A binder that meets a protein surface rich in both charged and oily groups has two problems to solve. Polar groups stripped of water need new partners, and nonpolar patches need side chains shaped to cover them. Such a surface, with several glutamates and an arginine lying among a phenylalanine, a methionine and a histidine, was presented to a nanobody by a PDZ domain-containing protein from Filarioidea.

The target sequence, possibly one domain of the protein, was: MTNVPKPRLCRLRKRDPTEEFGFNLHAEKNRGHFVGAVDKNGIGERAGLQMGQRIVGVNGQLIYPSTAHKEVVSLIKKNPLRTELLVASEEIDQWYTENHMEYSFDRVDLYNFENGSSVYEAKQQFNCKFGHRTTETSRKIS

The starting nanobody was: QVQLVESGGGLVQPGRSLRLSCAASGYTETPLYMAWYRQAPGKQRELVASIWSSGSTNYADSVKGRFTISRDNGKNTVYLQMNSLKPEDTAVYYCNVGFRKYWGQGTQVTVSS

All structures and effects described here were model predictions, and none was tested by experiment. Residues are numbered sequentially along each chain, without an antibody numbering scheme.

At the outset, the binder's CDR1 laid Leu32 against target Glu28, Arg31 and Phe34, and Tyr33 against target Met51. From CDR2, Trp52 rested on target His26, Glu28 and Phe34, while Ser53 and Ser54 made hydrogen bonds. From CDR3, Phe99 covered target Met51 and Gly52, and Lys101 paired with target Glu91. Each step made replacements in the binder and was compared with the current lead, initially this design.

In the first step, the model suggested that Trp52Lys with Lys101His left affinity far lower than before. The variant could not be placed reliably on the target. It had surrendered both a broad indole lying across target strand residues and the lysine that paired with target Glu91, a role poorly suited to a mostly neutral histidine. Either loss could have been responsible.

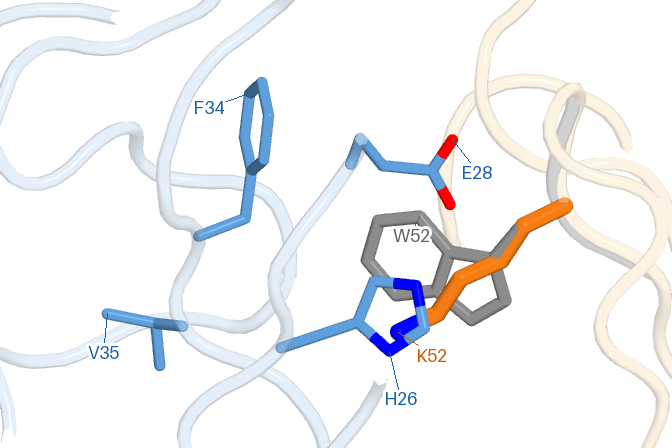
Trp52Lys laid onto the earlier pose near target His26, Glu28, Phe34 and Val35, with the old side chain gray, the new one orange and target residues blue. Here and below, any dashes link polar atoms that lie close in one sampled model; the text counts only contacts that most of the models share.

Lys101Arg was examined alone, and the predicted result was a gain in binding. Lysine had paired with target Glu91; arginine formed a salt bridge with Glu90 while lying against Glu91. Its longer reach and broad guanidinium group plausibly suited these adjacent helical acids. The pose shifted, and binder Ser53 lost its hydrogen bond to target Arg31. This variant became the current lead.

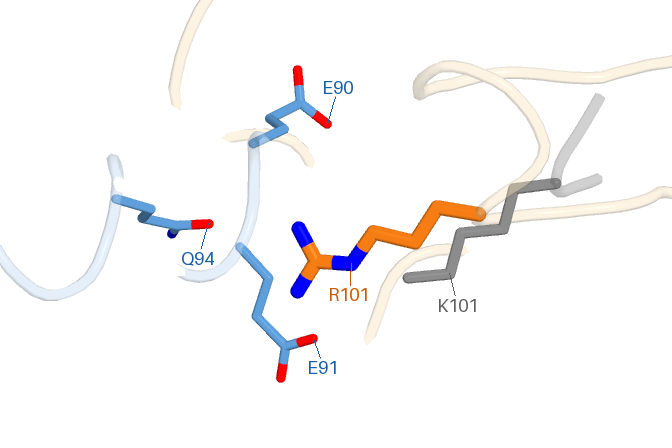
Lys101Arg beside target Glu90, Glu91 and Gln94.

When it came to Gly55Asp, predicted binding stayed about where it was. The pose moved, but neither residue at this CDR2 position held a steady contact, so the added charge apparently had little to act on. The replacement was not kept.

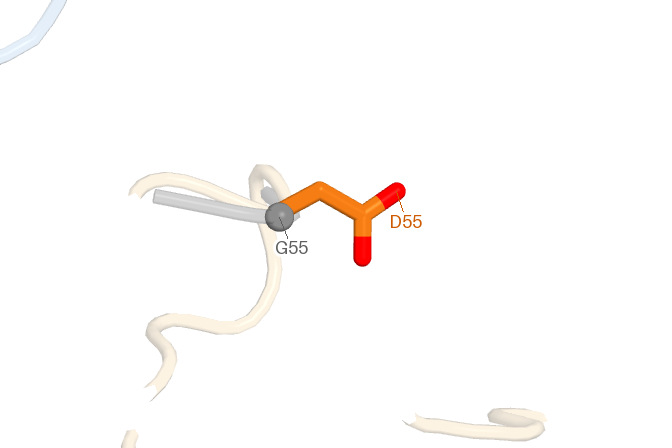
Gly55Asp, with no target residue close enough to be drawn.

With Pro31Arg, Leu32Gln and Ser56Arg, the binder was expected to bind far less avidly. No dependable arrangement emerged. Binder Pro31 and Ser56 had only grazed target Arg31 and His26, whereas Leu32 had lain well against the surface. Making that leucine polar and bringing a positive charge near target Arg31 were both plausible costs.

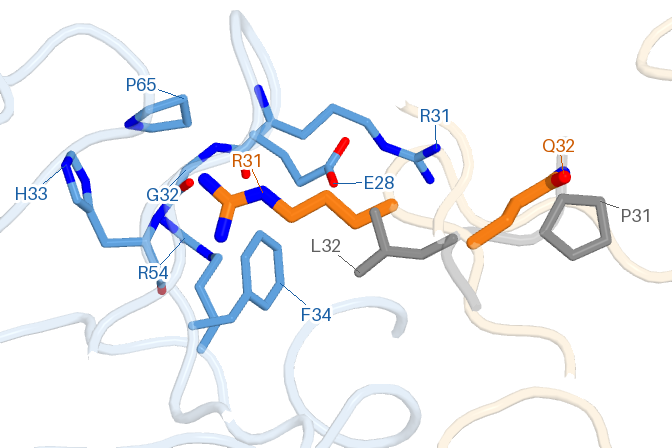
Leu32Gln and Pro31Arg laid onto the earlier pose near target Glu28, Arg31 and Phe34.

The model suggested that Gly98Asp left affinity far below that of the current lead. This CDR3 glycine had sat at the edge of contact with target Glu90, and the variant found no settled position. Aspartate probably brought both unwanted bulk and a like charge up to that acid.

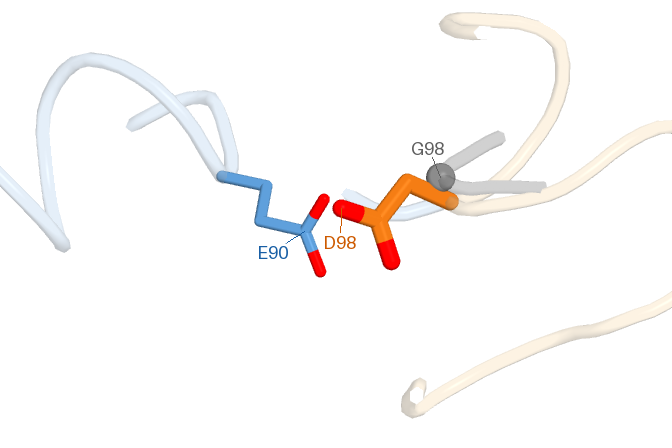
Gly98Asp laid onto the earlier pose beside target Glu90.

For Thr28Arg with Ser53Ile, the computed result was a gain in binding. In CDR1, the previously unengaged position 28 now formed a salt bridge with target Glu98. In CDR2, a hydrogen bond to target Glu28 gave way to isoleucine lying against Arg31, whose side chain offers a nonpolar stem. As the pose shifted, binder Glu29 lost a salt bridge and Thr30 a backbone hydrogen bond, both to target Arg31, and Leu32 left target Glu28. Both replacements were carried forward, their separate shares unresolved.

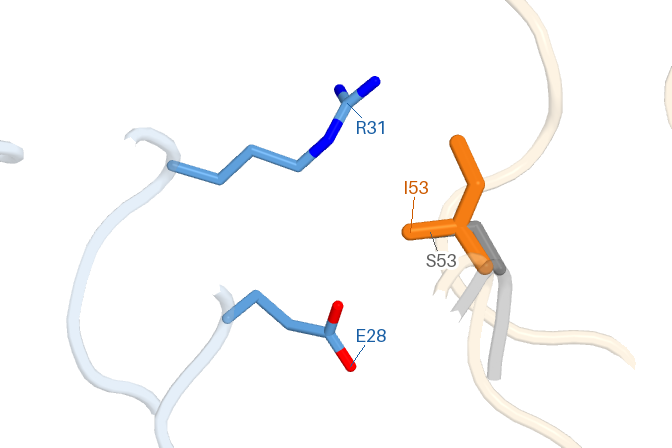
Ser53Ile beside target Glu28 and Arg31.

As for Ile53Thr, predicted binding got worse. Threonine only brushed target Glu28 and Arg31, and although the shifted pose restored the contacts just lost by binder Glu29, Thr30 and Leu32, they did not compensate. The larger, nonpolar isoleucine therefore seemed to contribute in its own right, and it stayed.

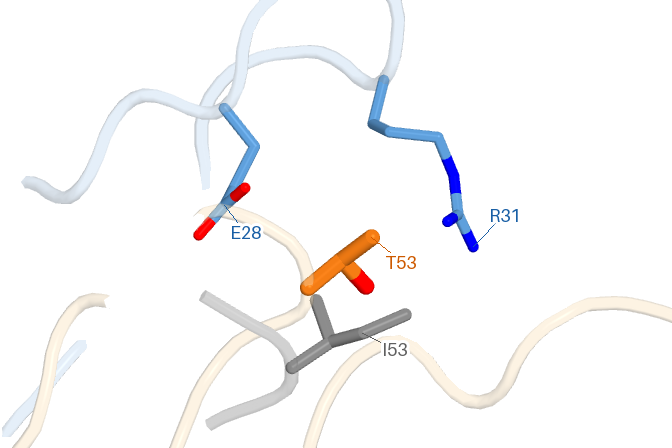
Ile53Thr beside target Glu28 and Arg31.

With Arg28Leu and Leu32Pro, the binder was predicted to hold the target far less avidly. The complex could not be modelled with assurance. Leucine could not keep the salt bridge to target Glu98, and proline, besides shortening the side chain that met target Phe34, may have distorted CDR1.

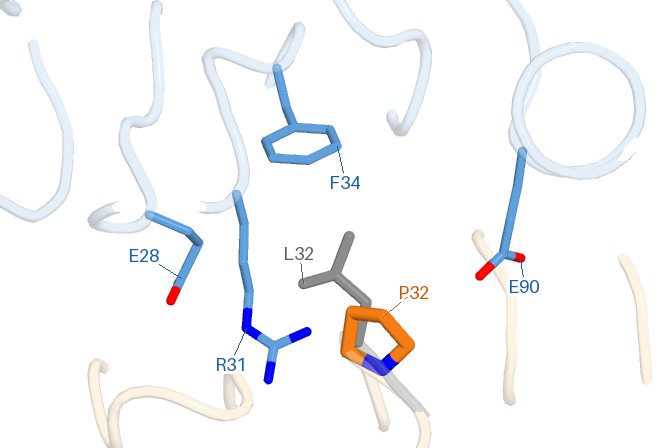
Leu32Pro laid onto the earlier pose near target Glu28, Arg31, Phe34 and Glu90.

The model suggested that Tyr27Lys, Leu32Met and Phe99Met together left affinity far lower, with no trustworthy placement. Binder Tyr27 had hydrogen-bonded to target Glu90, while Leu32 and Phe99 had covered target Phe34 and the Met51–Gly52 patch. Flexible methionines may have fitted less well than the branched and aromatic originals, though no single replacement could be blamed.

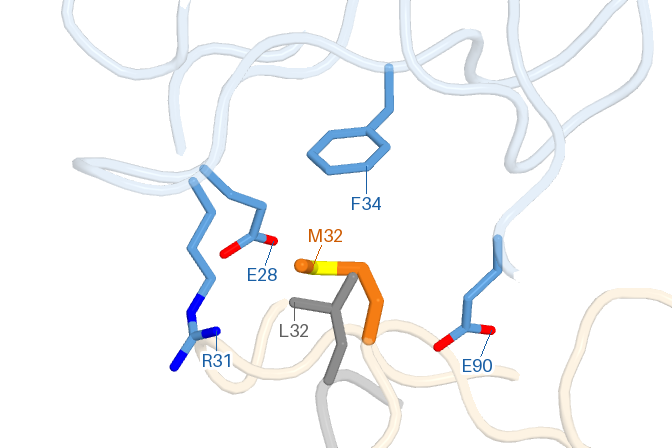
Leu32Met near target Glu28, Arg31, Phe34 and Glu90.

For Arg28Pro, Tyr33Ser and Ser54Tyr, the predicted result was a large loss of binding. The binding geometry was left uncertain. These replacements removed the charge paired with target Glu98 and the ring on target Met51, and put a bulky group where a small serine had hydrogen-bonded to target Glu28. Any of these might have mattered.

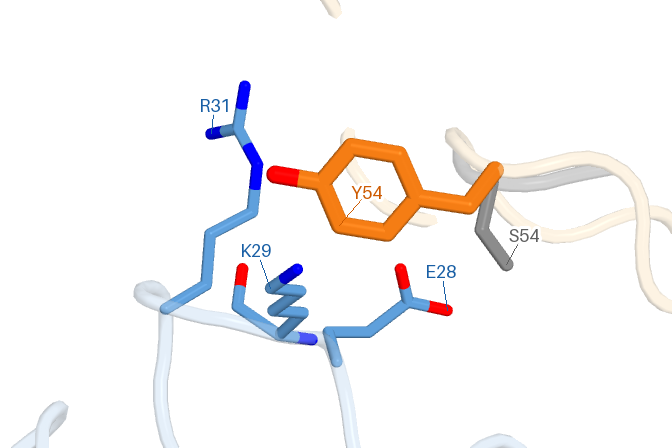
Ser54Tyr laid onto the earlier pose near target Glu28, Lys29 and Arg31.

When Glu29Gln, Arg100Gly and Arg101Lys were combined, predicted binding got better. Binder Glu29 had lacked a steady partner, and in the shifted pose the glutamine lay against target Gln94. Position 100 was unengaged before and after. Arg101 had by then moved its salt bridge to target Glu91, and lysine preserved both that bridge and the packing. Removing a negative charge near an acidic helix may have helped, but nothing isolated that effect. All three entered the current lead.

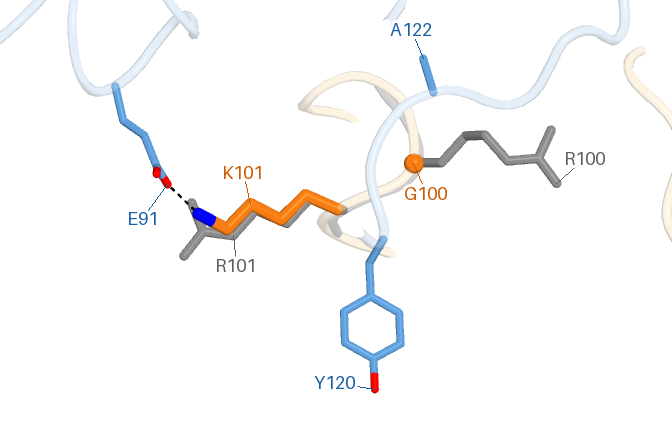
Arg101Lys and Arg100Gly near target Glu91, Tyr120 and Ala122, with the old binder laid onto the new pose.

With Tyr27Asn and Tyr33Trp, the binder was expected to bind much as before. The pose shifted, and asparagine lost the tyrosine's hydrogen bond and packing with target Glu90, while tryptophan kept the contact with target Met51. Either the Glu90 contact was dispensable or the larger ring offset its loss. Neither replacement was kept.

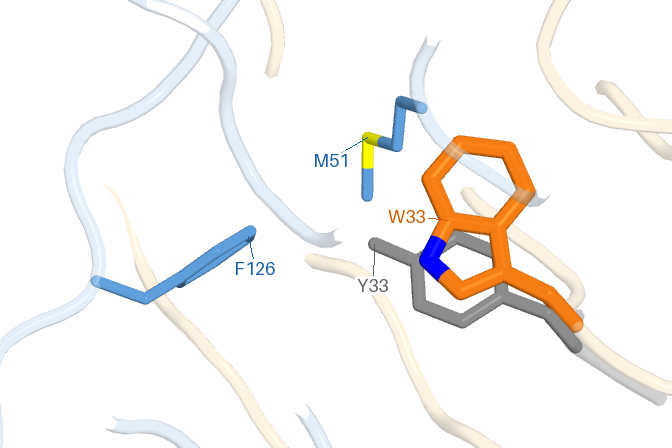
Tyr33Trp beside target Met51 and Phe126.

The model suggested that Arg28Tyr, Ile53Val and Gly98Tyr left affinity far lower. Binder Arg28 had come to rest on target Gln94, and its successor lay on Glu98. Valine only skimmed target Glu28 and Arg31. Tyr98 lay against target Glu90 and Glu91 and hydrogen-bonded to Gln94, and in the altered pose binder Thr30 regained its backbone bond to target Arg31. These new contacts did not explain the decline; lost charge, thinner packing at 53 or crowding at 98 might have.

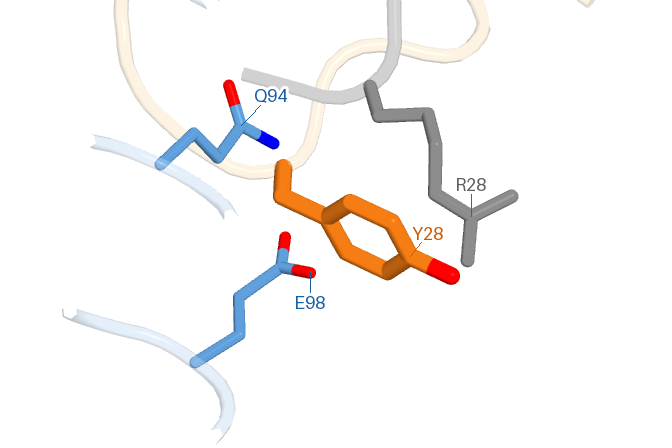
Arg28Tyr beside target Gln94 and Glu98.

Leu32Ala was examined alone, and the computed result was a large loss of binding. Leucine had rested on target Phe34 and made a backbone hydrogen bond to Glu90. Alanine, in a shifted pose, kept only a faint contact with Glu90. The leucine side chain apparently both covered the aromatic ring and held the loop in position.

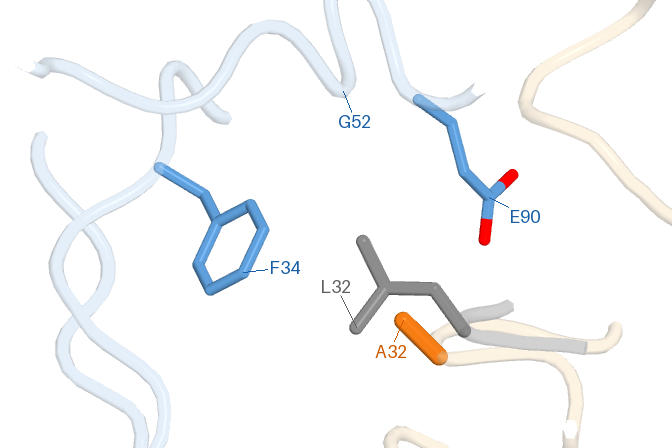
Leu32Ala near target Phe34, Gly52 and Glu90.

When it came to Tyr27Arg with Ser54Asn, predicted binding got worse. Arginine replaced the tyrosine's hydrogen bond and packing on target Glu90 with a salt bridge. Asparagine kept the backbone bond to target Glu28 but exchanged the side-chain bond for packing, and added hydrogen bonds to target Thr137 and the Ala27 backbone. Binder Leu32 and Ile53 moved onto target Glu28 while Trp52 left it. The contacts offered no clear explanation, though exposed polar pairs often gain little over contact with water.

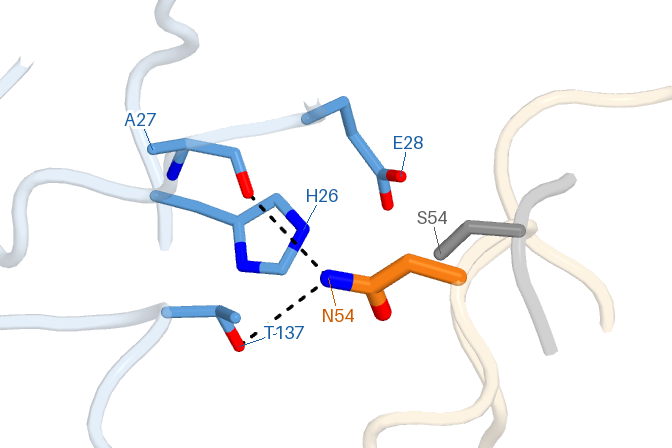
Ser54Asn near target His26, Ala27, Glu28 and Thr137.

With Ser56Asn, Phe99Asp and Tyr102Phe, the binder was predicted to bind far less avidly. Asn56 made fuller contact with target His26, and position 102 lost its slight contact with Glu91. Aspartate gave up the phenylalanine's cover of target Met51 and Gly52, merely brushing Met51, Ser89 and Glu90, and binder Tyr27 lost its hydrogen bond to Glu90 as the pose moved. A carboxylate between a nonpolar patch and an acid was the likeliest cause, though it was not tried alone.

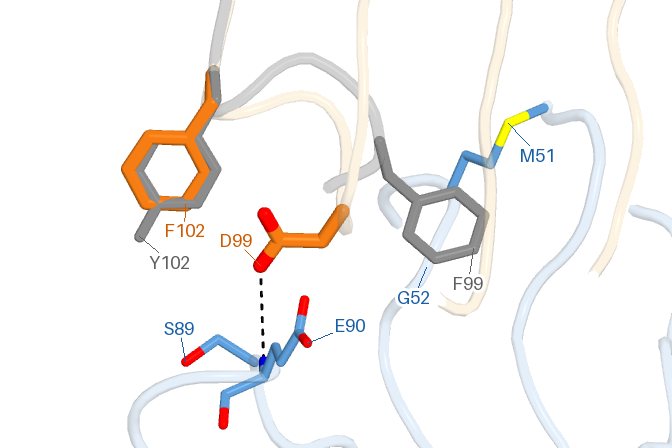
Phe99Asp and Tyr102Phe near target Met51, Gly52, Ser89 and Glu90, with the old binder laid onto the new pose.

The best design was thus the lead established by Glu29Gln, Arg100Gly and Arg101Lys. It differed from the start by Thr28Arg, Glu29Gln, Ser53Ile and Arg100Gly, position 101 having returned to lysine. Its predicted binding was far better than the start's, and its interface was modelled with confidence.

Its sequence was: QVQLVESGGGLVQPGRSLRLSCAASGYRQTPLYMAWYRQAPGKQRELVASIWISGSTNYADSVKGRFTISRDNGKNTVYLQMNSLKPEDTAVYYCNVGFGKYWGQGTQVTVSS

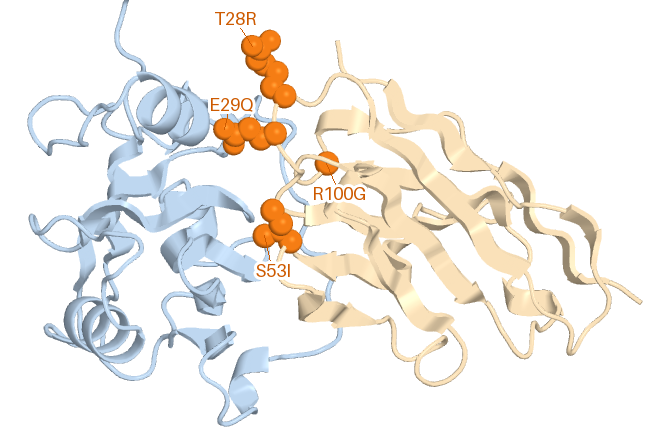
The whole final complex, with the target pale blue, the binder pale orange and side chains that differ from the start as orange spheres.

For this target, the predictions favored a nonpolar center with matched polar groups around it. The clearest preferences were for binder Leu32 on target Phe34 and for Ile53 against target Arg31. Trp52 across target His26, Glu28, Phe34 and Met51, aromatic rings at 33 and 99 over Met51, and a small Ser54 bonded to Glu28 completed the core, although these were only varied in combination. Facing the target's acidic helix, the predictions favored lysine or arginine at binder position 101, and the best design carried Arg28 and neutral Gln29 against target Gln94, with Tyr27 on Glu90. The predictions argued against acids near target Glu90, especially in place of binder Gly98, against shrinking the core's nonpolar side chains or making them polar, and against assuming that additional contacts meant higher predicted affinity.